Student: The target is a DUF2642 domain-containing protein from Cyanobacteriota: MSAAQESARHPQLLDRLRHELGPEAQLVSVRQADSQRLRGVAVCAGRILSFVLEAEQNRLRTQPLFEVLEHRRLR

The starting nanobody is: QVQLVESGGGLVQAGGSLRLSCAASGSTGRFLGVGWYRQAPGKQRELVATIVLDGDTGYADSVKGRFTISRDNAKNTVYLQMNSLKPEDTAVYYCRHFELYGRKVLSYWGQGTQVTVSS

Computed backbone of the complex, before any changes:
């Protein structure tokens, strides 16, 4: 499944991720981890991140898979 | 199970160039990204370059402008072109490969390739 297809399936989560990470964020994968948590992978501005959304607390946590380096955008 | 083969290391004089390769075999997951790390004797492993699934790249300040990371998708191989090498670039270089298998993130390390830059 493409990132565009995954992002289209979760518009509210995508909006939340873009608020936290920036407008270029895209969802790569989303899964229901348990009754209270969504987990997945996102990309934004040269970063790839895992995330957890805790539904009751409405808390989004992200963790970069790599240490943050200076972004270099390919055109 | 993914296996990573690093190659391209060796001995080179300062100012020279080397091209490292990280070839992934046995991959059945979706590519997420590769980082090149290096570890000099007595020092901690440090991240020097990354490439992610959208093609964006990142570099540590110490290598910016000298190193270029790239990927050949058809060969599932990531390269690190290292130009204008300095003795302080001497280290064992490792690639770390992230992929999405099903809905889980998996990562793998290569065994490392030695780069030695003589003054």
């Amino acid at each position: 499944m493409s990132a565009a297809q995954e992002s289209a399936r979760h518009p509210q989560l995508l909006d939340r991720l873009r608020h936290e990470l920036g407008p270029e964020a895209q969802l790569v994968s989303v899964r229901q981890a348990d009754s209270q948590r969504l987990r997945g992978v996102a990309v934004c501005a040269g970063r790839i991140l895992s995330f957890v959304l805790e539904a009751e607390q409405n808390r989004l946590r992200t963790q970069p898979l790599f240490e943050v380096l200076e972004h270099r955008r390919l055109r | 199970q993914v296996q990573l083969v690093e190659s391209g290391g060796g001995l080179v004089q300062a100012g020279g160039s080397l091209r490292l390769s990280c070839a992934a075999s046995g991959s059945t997951g979706r590519f997420l990204g590769v980082g090149w790390y290096r570890q000099a004797p007595g020092k901690q492993r440090e991240l020097v370059a990354t490439i992610v699934l959208d093609g964006d790249t990142g570099y540590a300040d110490s290598v910016k402008g000298r190193f270029t990371i790239s990927r050949d998708n058809a060969k599932n191989t990531v390269y690190l072109q290292m130009n204008s090498l300095k003795p302080e670039d001497t280290a064992v270089y490792y690639c770390r490969h992230f992929e999405l298998y099903g809905r889980k993130v998996l990562s793998y390390w290569g065994q490392g390739t030695q780069v030695t830059v003589s003054s």

Tutor: Structures and binding effects alike are predicted, not measured, and may be mistaken.

Student: Numbering sequentially along each chain, binder Y59 in CDR2 grazes target L69 and E70, while R103 in CDR3 rests against target R31. Y59W/R103F: keep or toss?

Tutor: Keep; predicted binding improves, making this the incumbent. W59 grazes target R72, F103 stays against target R31, and binder V105 gains contact with target L65. Removing a positive charge beside an arginine plausibly helps, though neither change is tested alone.

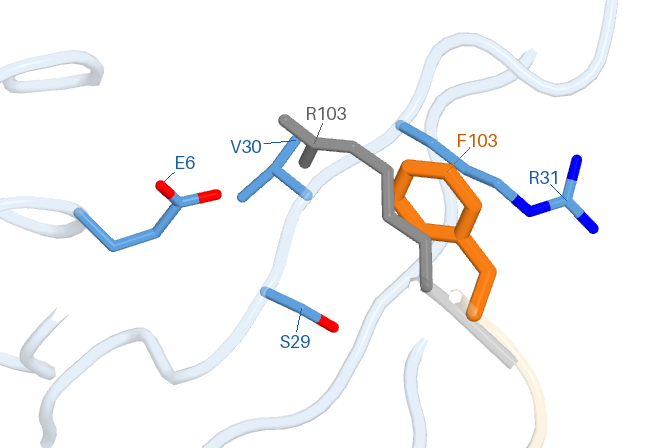
R103F is shown with the old side chain gray, the new one orange, and target E6, S29, V30 and R31 blue. Dashes in these pictures mark polar contacts in a single prediction; the text counts only contacts that most of the models share.

Student: Binder D56 hydrogen-bonds to the backbone of target G46, W59 skims target R72, and F98 lies against target L65 and F66. Is D56T/W59L/F98E better than the incumbent, worse, or the same?

Tutor: Worse, by prediction. No reliable pose emerges, so the new contacts are unknown. Putting a charged glutamate against two hydrophobic residues is one likely cost.

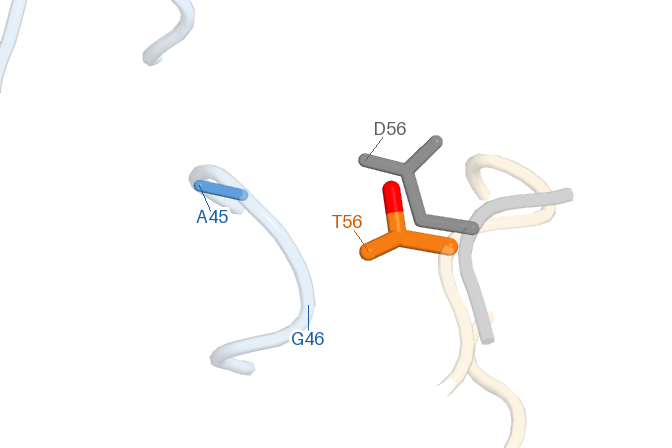
D56T is shown with target A45 and G46.

Student: I only have budget for improved binding. Does T50K/T57K/R96I qualify? Binder T50 sits against target F66, while T57 and R96 brush target R72 and L65, respectively.

Tutor: It doesn't; predicted binding drops sharply, with no dependable pose. The CDR2 lysines may put charge against an aromatic ring and near a like-charged arginine, but their effects can't be separated from R96I.

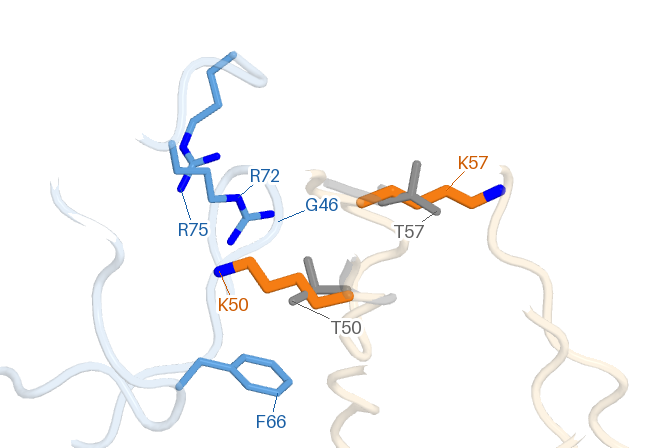
T50K/T57K is overlaid on the incumbent's pose near target G46, F66, R72 and R75.

Student: Binder L32 in CDR1 contacts target V41 and I48, V52 in CDR2 contacts target G46 and I48, and W59 grazes target R72. L32Y/V52W/W59M: keep or toss?

Tutor: Toss; modelled binding is far worse, and the pose is uncertain. Two large rings may overcrowd the space around target I48.

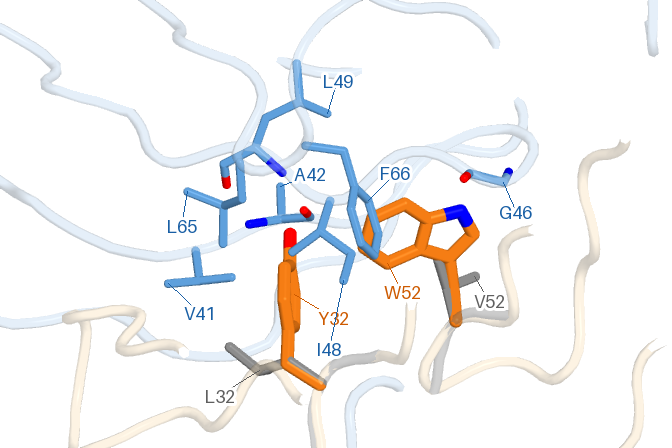
L32Y/V52W is overlaid on the incumbent's pose near target V41, G46, I48 and F66.

Student: How does V52Q alone compare, replacing that valine against target G46 and I48?

Tutor: It is predicted to bind worse, with no trustworthy pose. Glutamine's amide is costly to bury without hydrogen-bond partners, so this spot probably prefers a nonpolar side chain.

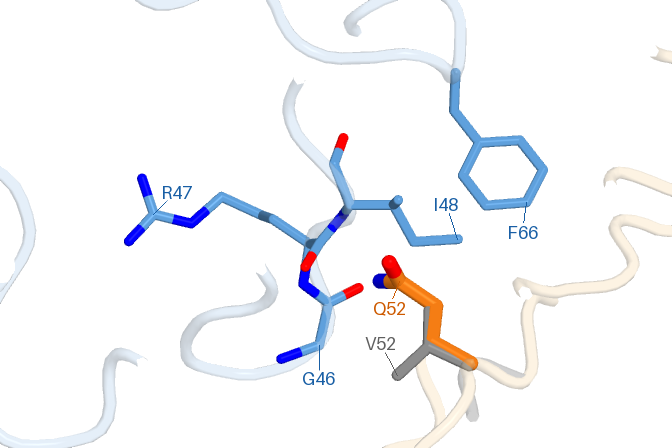
V52Q is overlaid on the incumbent's pose near target G46, R47, I48 and F66.

Student: Binder G35 skims target F66, L53 meets target V28 and V43, and F98 covers target L65 and F66. Does G35S/L53I/F98M make my budget?

Tutor: It doesn't; expected binding goes down. S35 still only skims target F66, I53 keeps target V43 but loses V28, and M98 keeps target F66 but loses L65. Thinner coverage of both hydrophobic patches may explain the decline.

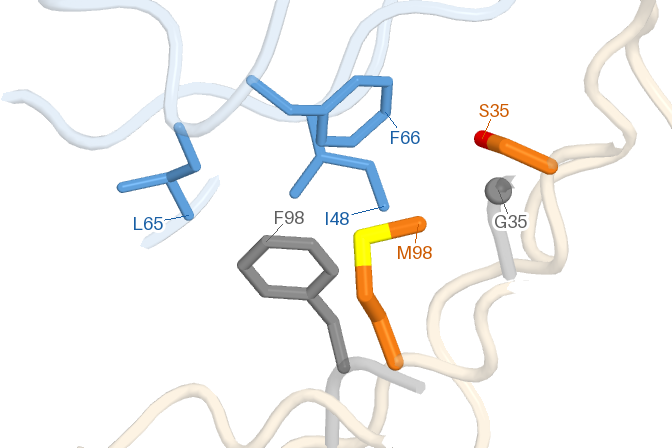
G35S/F98M is shown with target I48, L65 and F66.

Student: L53F replaces that same CDR2 leucine on target V28 and V43. Keep or toss?

Tutor: Keep; predicted binding improves, and L53F joins the incumbent. F53 touches the same two valines, so the broader ring probably covers these strand residues more fully. Here the gain belongs to a single change.

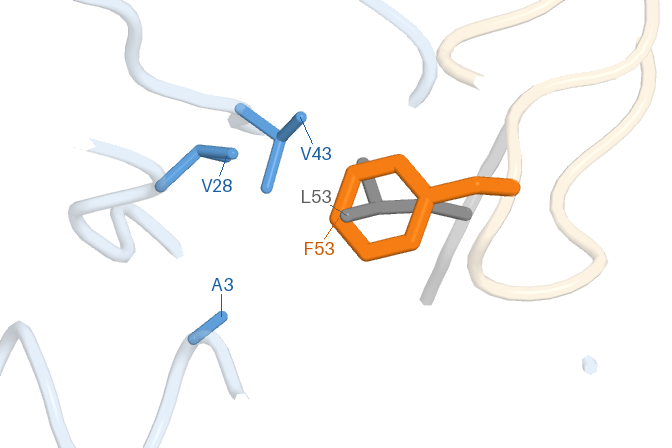
L53F is shown with target A3, V28 and V43.

Student: Binder L32 now lightly touches target V28, I48 and L65, T50 meets target F66, and F103 meets target R31. Is L32I/T50S/F103I better, worse, or the same?

Tutor: Far worse, in the prediction. Yet I32 rests on target I48, S50 retains target F66, and I103 reaches target S29, R31, R39 and G40. Binder L100 also gains target V41. These contacts don't explain the loss: touching more residues need not mean fitting better.

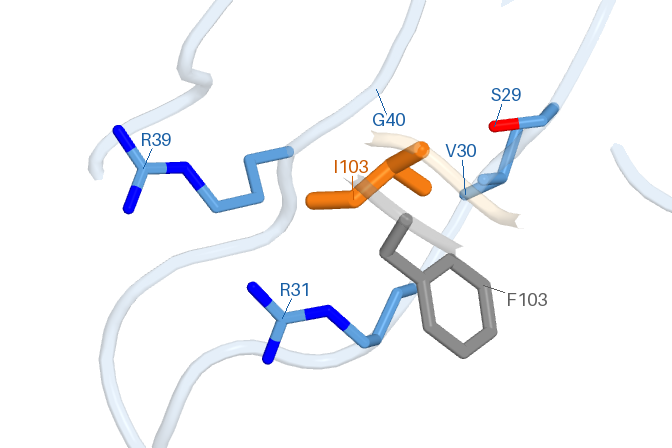
F103I is shown with target S29, V30, R31, R39 and G40.

Student: Does T50V alone qualify as an improvement? It replaces the threonine against target F66.

Tutor: It doesn't; computed binding falls steeply, and no convincing pose remains. Valine has nearly threonine's shape, with a methyl replacing the hydroxyl. That suggests the hydroxyl matters, although it shows no hydrogen bond to the target. The serine variant retains a hydroxyl, so it may suffer from the missing methyl or from its other changes.

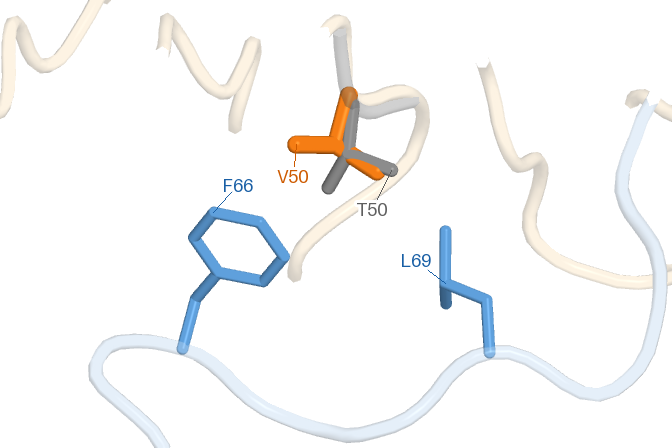
T50V is overlaid on the incumbent's pose near target F66 and L69.

Student: Binder R30 in CDR1 hydrogen-bonds to the backbone of target M1 and V28. L32 grazes target V28, I48 and L65, and F98 covers target L65 and F66. R30Y/L32V/F98T: keep or toss?

Tutor: Toss; predicted binding worsens greatly, leaving the pose unresolved. Tyrosine may fail to replace arginine's hydrogen bonds, while the two smaller side chains probably cover less hydrophobic surface.

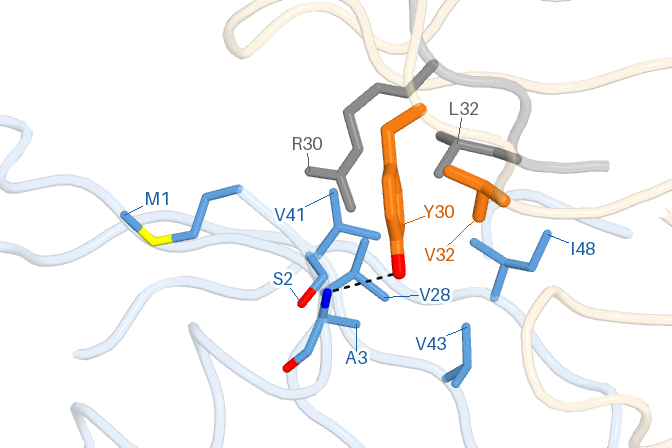
R30Y/L32V is shown with target M1, V28, V41, V43 and I48.

Student: Binder T50 contacts target F66, D56 bonds to target G46's backbone, and R96 brushes target L65. Where does T50I/D56L/R96I stand against the incumbent?

Tutor: Its modelled binding is far worse, without a reliable pose. Like valine, isoleucine removes the hydroxyl at binder position 50, which might be enough to explain this. Leucine also cannot make aspartate's side-chain hydrogen bond.

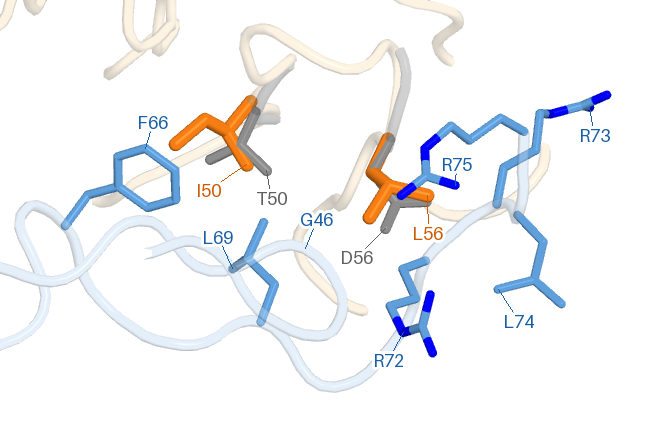
T50I/D56L is overlaid on the incumbent's pose near target G46, F66, L69 and R72 through R75.

Student: In CDR2, F53 lies on target V28 and V43, and G58 skims target L69, H71 and R72. Is F53W/G58S worth my budget?

Tutor: It isn't; predicted binding goes down. W53 keeps both valines and adds target A3, and S58 settles against target L69 and R72. However, binder D56 loses both its hydrogen bond and its packing with target G46. The extra bulk may shift the loop.

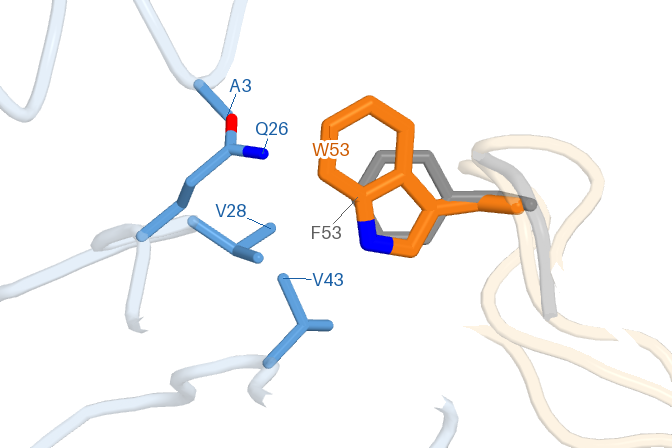
F53W is shown with target A3, Q26, V28 and V43.

Student: Binder L32 brushes target V28, I48 and L65, while V52 sits against target G46 and I48. L32M/V52F: keep or toss?

Tutor: Toss; expected binding is much weaker, with no clear pose. Both variants with a ring at binder position 52 fare badly, suggesting limited room, though both also change L32.

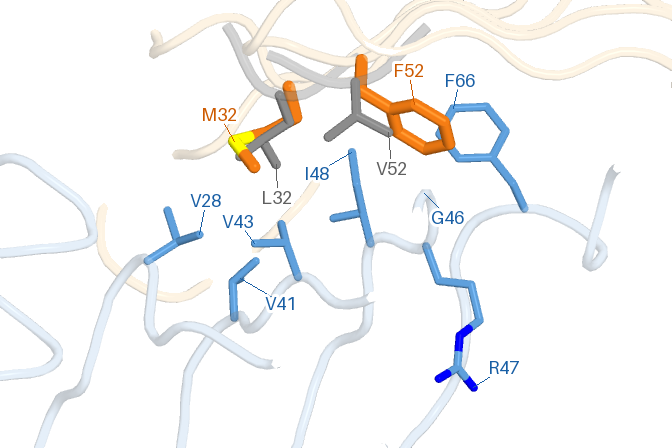
L32M/V52F is shown with target V28, V41, G46, I48 and F66.

Student: Binder R30 bonds to the backbone of target M1 and V28, F53 covers target V28 and V43, and F98 covers target L65 and F66. Is R30Y/F53Y/F98M better, worse, or the same?

Tutor: Far worse, by prediction. Y30 touches target V28 but makes neither hydrogen bond. Y53 and M98 keep their predecessors' partners, Y53 adds target A3, and binder Y37 gains packing against target E67. The lost hydrogen bonds are a plausible cause, though R30Y isn't isolated.

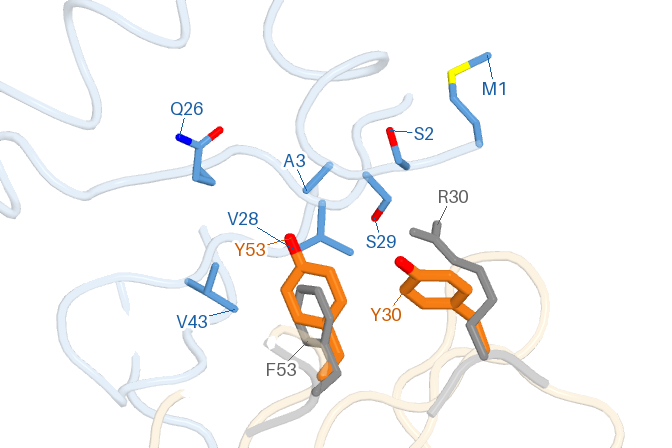
R30Y/F53Y is shown with target M1, A3, V28 and V43.

Student: Does R30K/D56S/L100F earn a place in the budget? Binder R30 makes those backbone bonds, D56 bonds to target G46, and L100 in CDR3 grazes target V28, S29 and V41.

Tutor: It doesn't; computed binding drops sharply, and the binder can't be placed reliably. Lysine keeps the charge but lacks arginine's spread of hydrogen-bond donors, so charge alone may be insufficient. The shorter S56 or bulkier F100 could also be responsible.

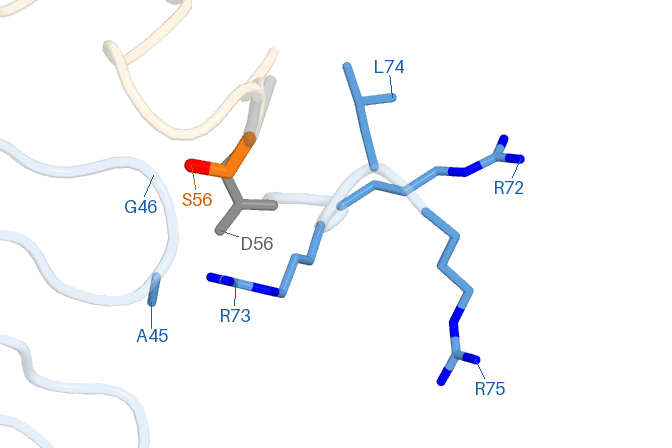
D56S is shown with target A45, G46 and R72 through R75.

Student: Binder V52 meets target G46 and I48, F98 meets target L65 and F66, and S107 in CDR3 has no consistent target contact. V52L/F98Y/S107A: keep or toss?

Tutor: Keep; predicted binding improves greatly, and all three changes enter the incumbent. L52 retains valine's partners and reaches target F66. Y98 preserves the ring's packing and adds a hydrogen bond to target L65's backbone, while A107 still makes no lasting contact. Binder Y37 gains packing against target F66 and E67, and F53 against target I48, although D56 loses its bond to target G46. Leucine's modest extra reach and tyrosine's hydroxyl are the likely contributors, but neither is isolated.

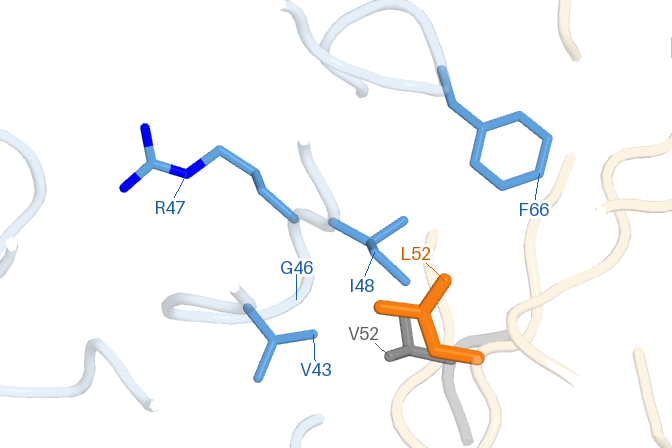
V52L is shown with target V43, G46, R47, I48 and F66.

Student: Which design is best overall?

Tutor: The one carrying V52L/L53F/Y59W/F98Y/R103F/S107A, which has a confidently modelled interface and is predicted to bind far better than the start: QVQLVESGGGLVQAGGSLRLSCAASGSTGRFLGVGWYRQAPGKQRELVATILFDGDTGWADSVKGRFTISRDNAKNTVYLQMNSLKPEDTAVYYCRHYELYGFKVLAYWGQGTQVTVSS

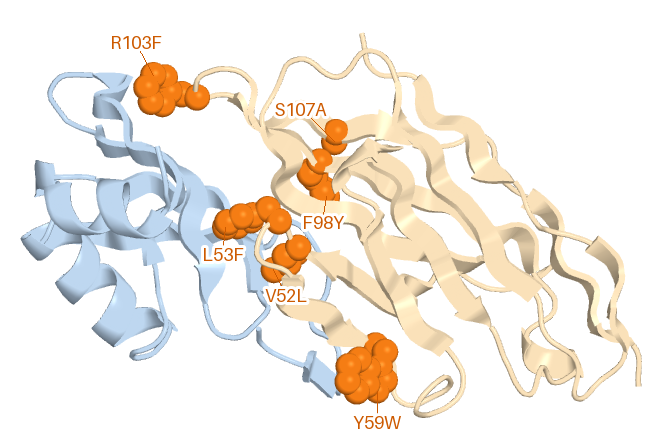
The final complex is shown with the target pale blue, the binder pale orange, and side chains that differ from the start as orange spheres.

Student: What does this target want from a binder?

Tutor: The predictions favor closely fitted hydrophobic side chains, supported by hydrogen bonds to the target's backbone. At binder position 53, that means phenylalanine over target V28, V43 and I48. At 52, it means a medium aliphatic residue such as leucine between target G46, I48 and F66. At 98, tyrosine both covers target L65 and F66 and bonds to the backbone. Threonine is favored at 50, against target F66 and L69, and arginine at 30, bonding to target M1.

Around this center, binder F103 rests on target V30 and R31, and framework Y37 and L47 engage target F66 and E67. Binder T57 and W59 pair backbone to backbone with target R73 and H71, respectively, while D56 now bonds to target R75's backbone.

The clearest things to avoid are valine at binder position 50 and glutamine at 52, each tested alone. Combined changes also argue, less directly, against aromatic rings at 52, replacing R30 or L32, and removing the ring at 98.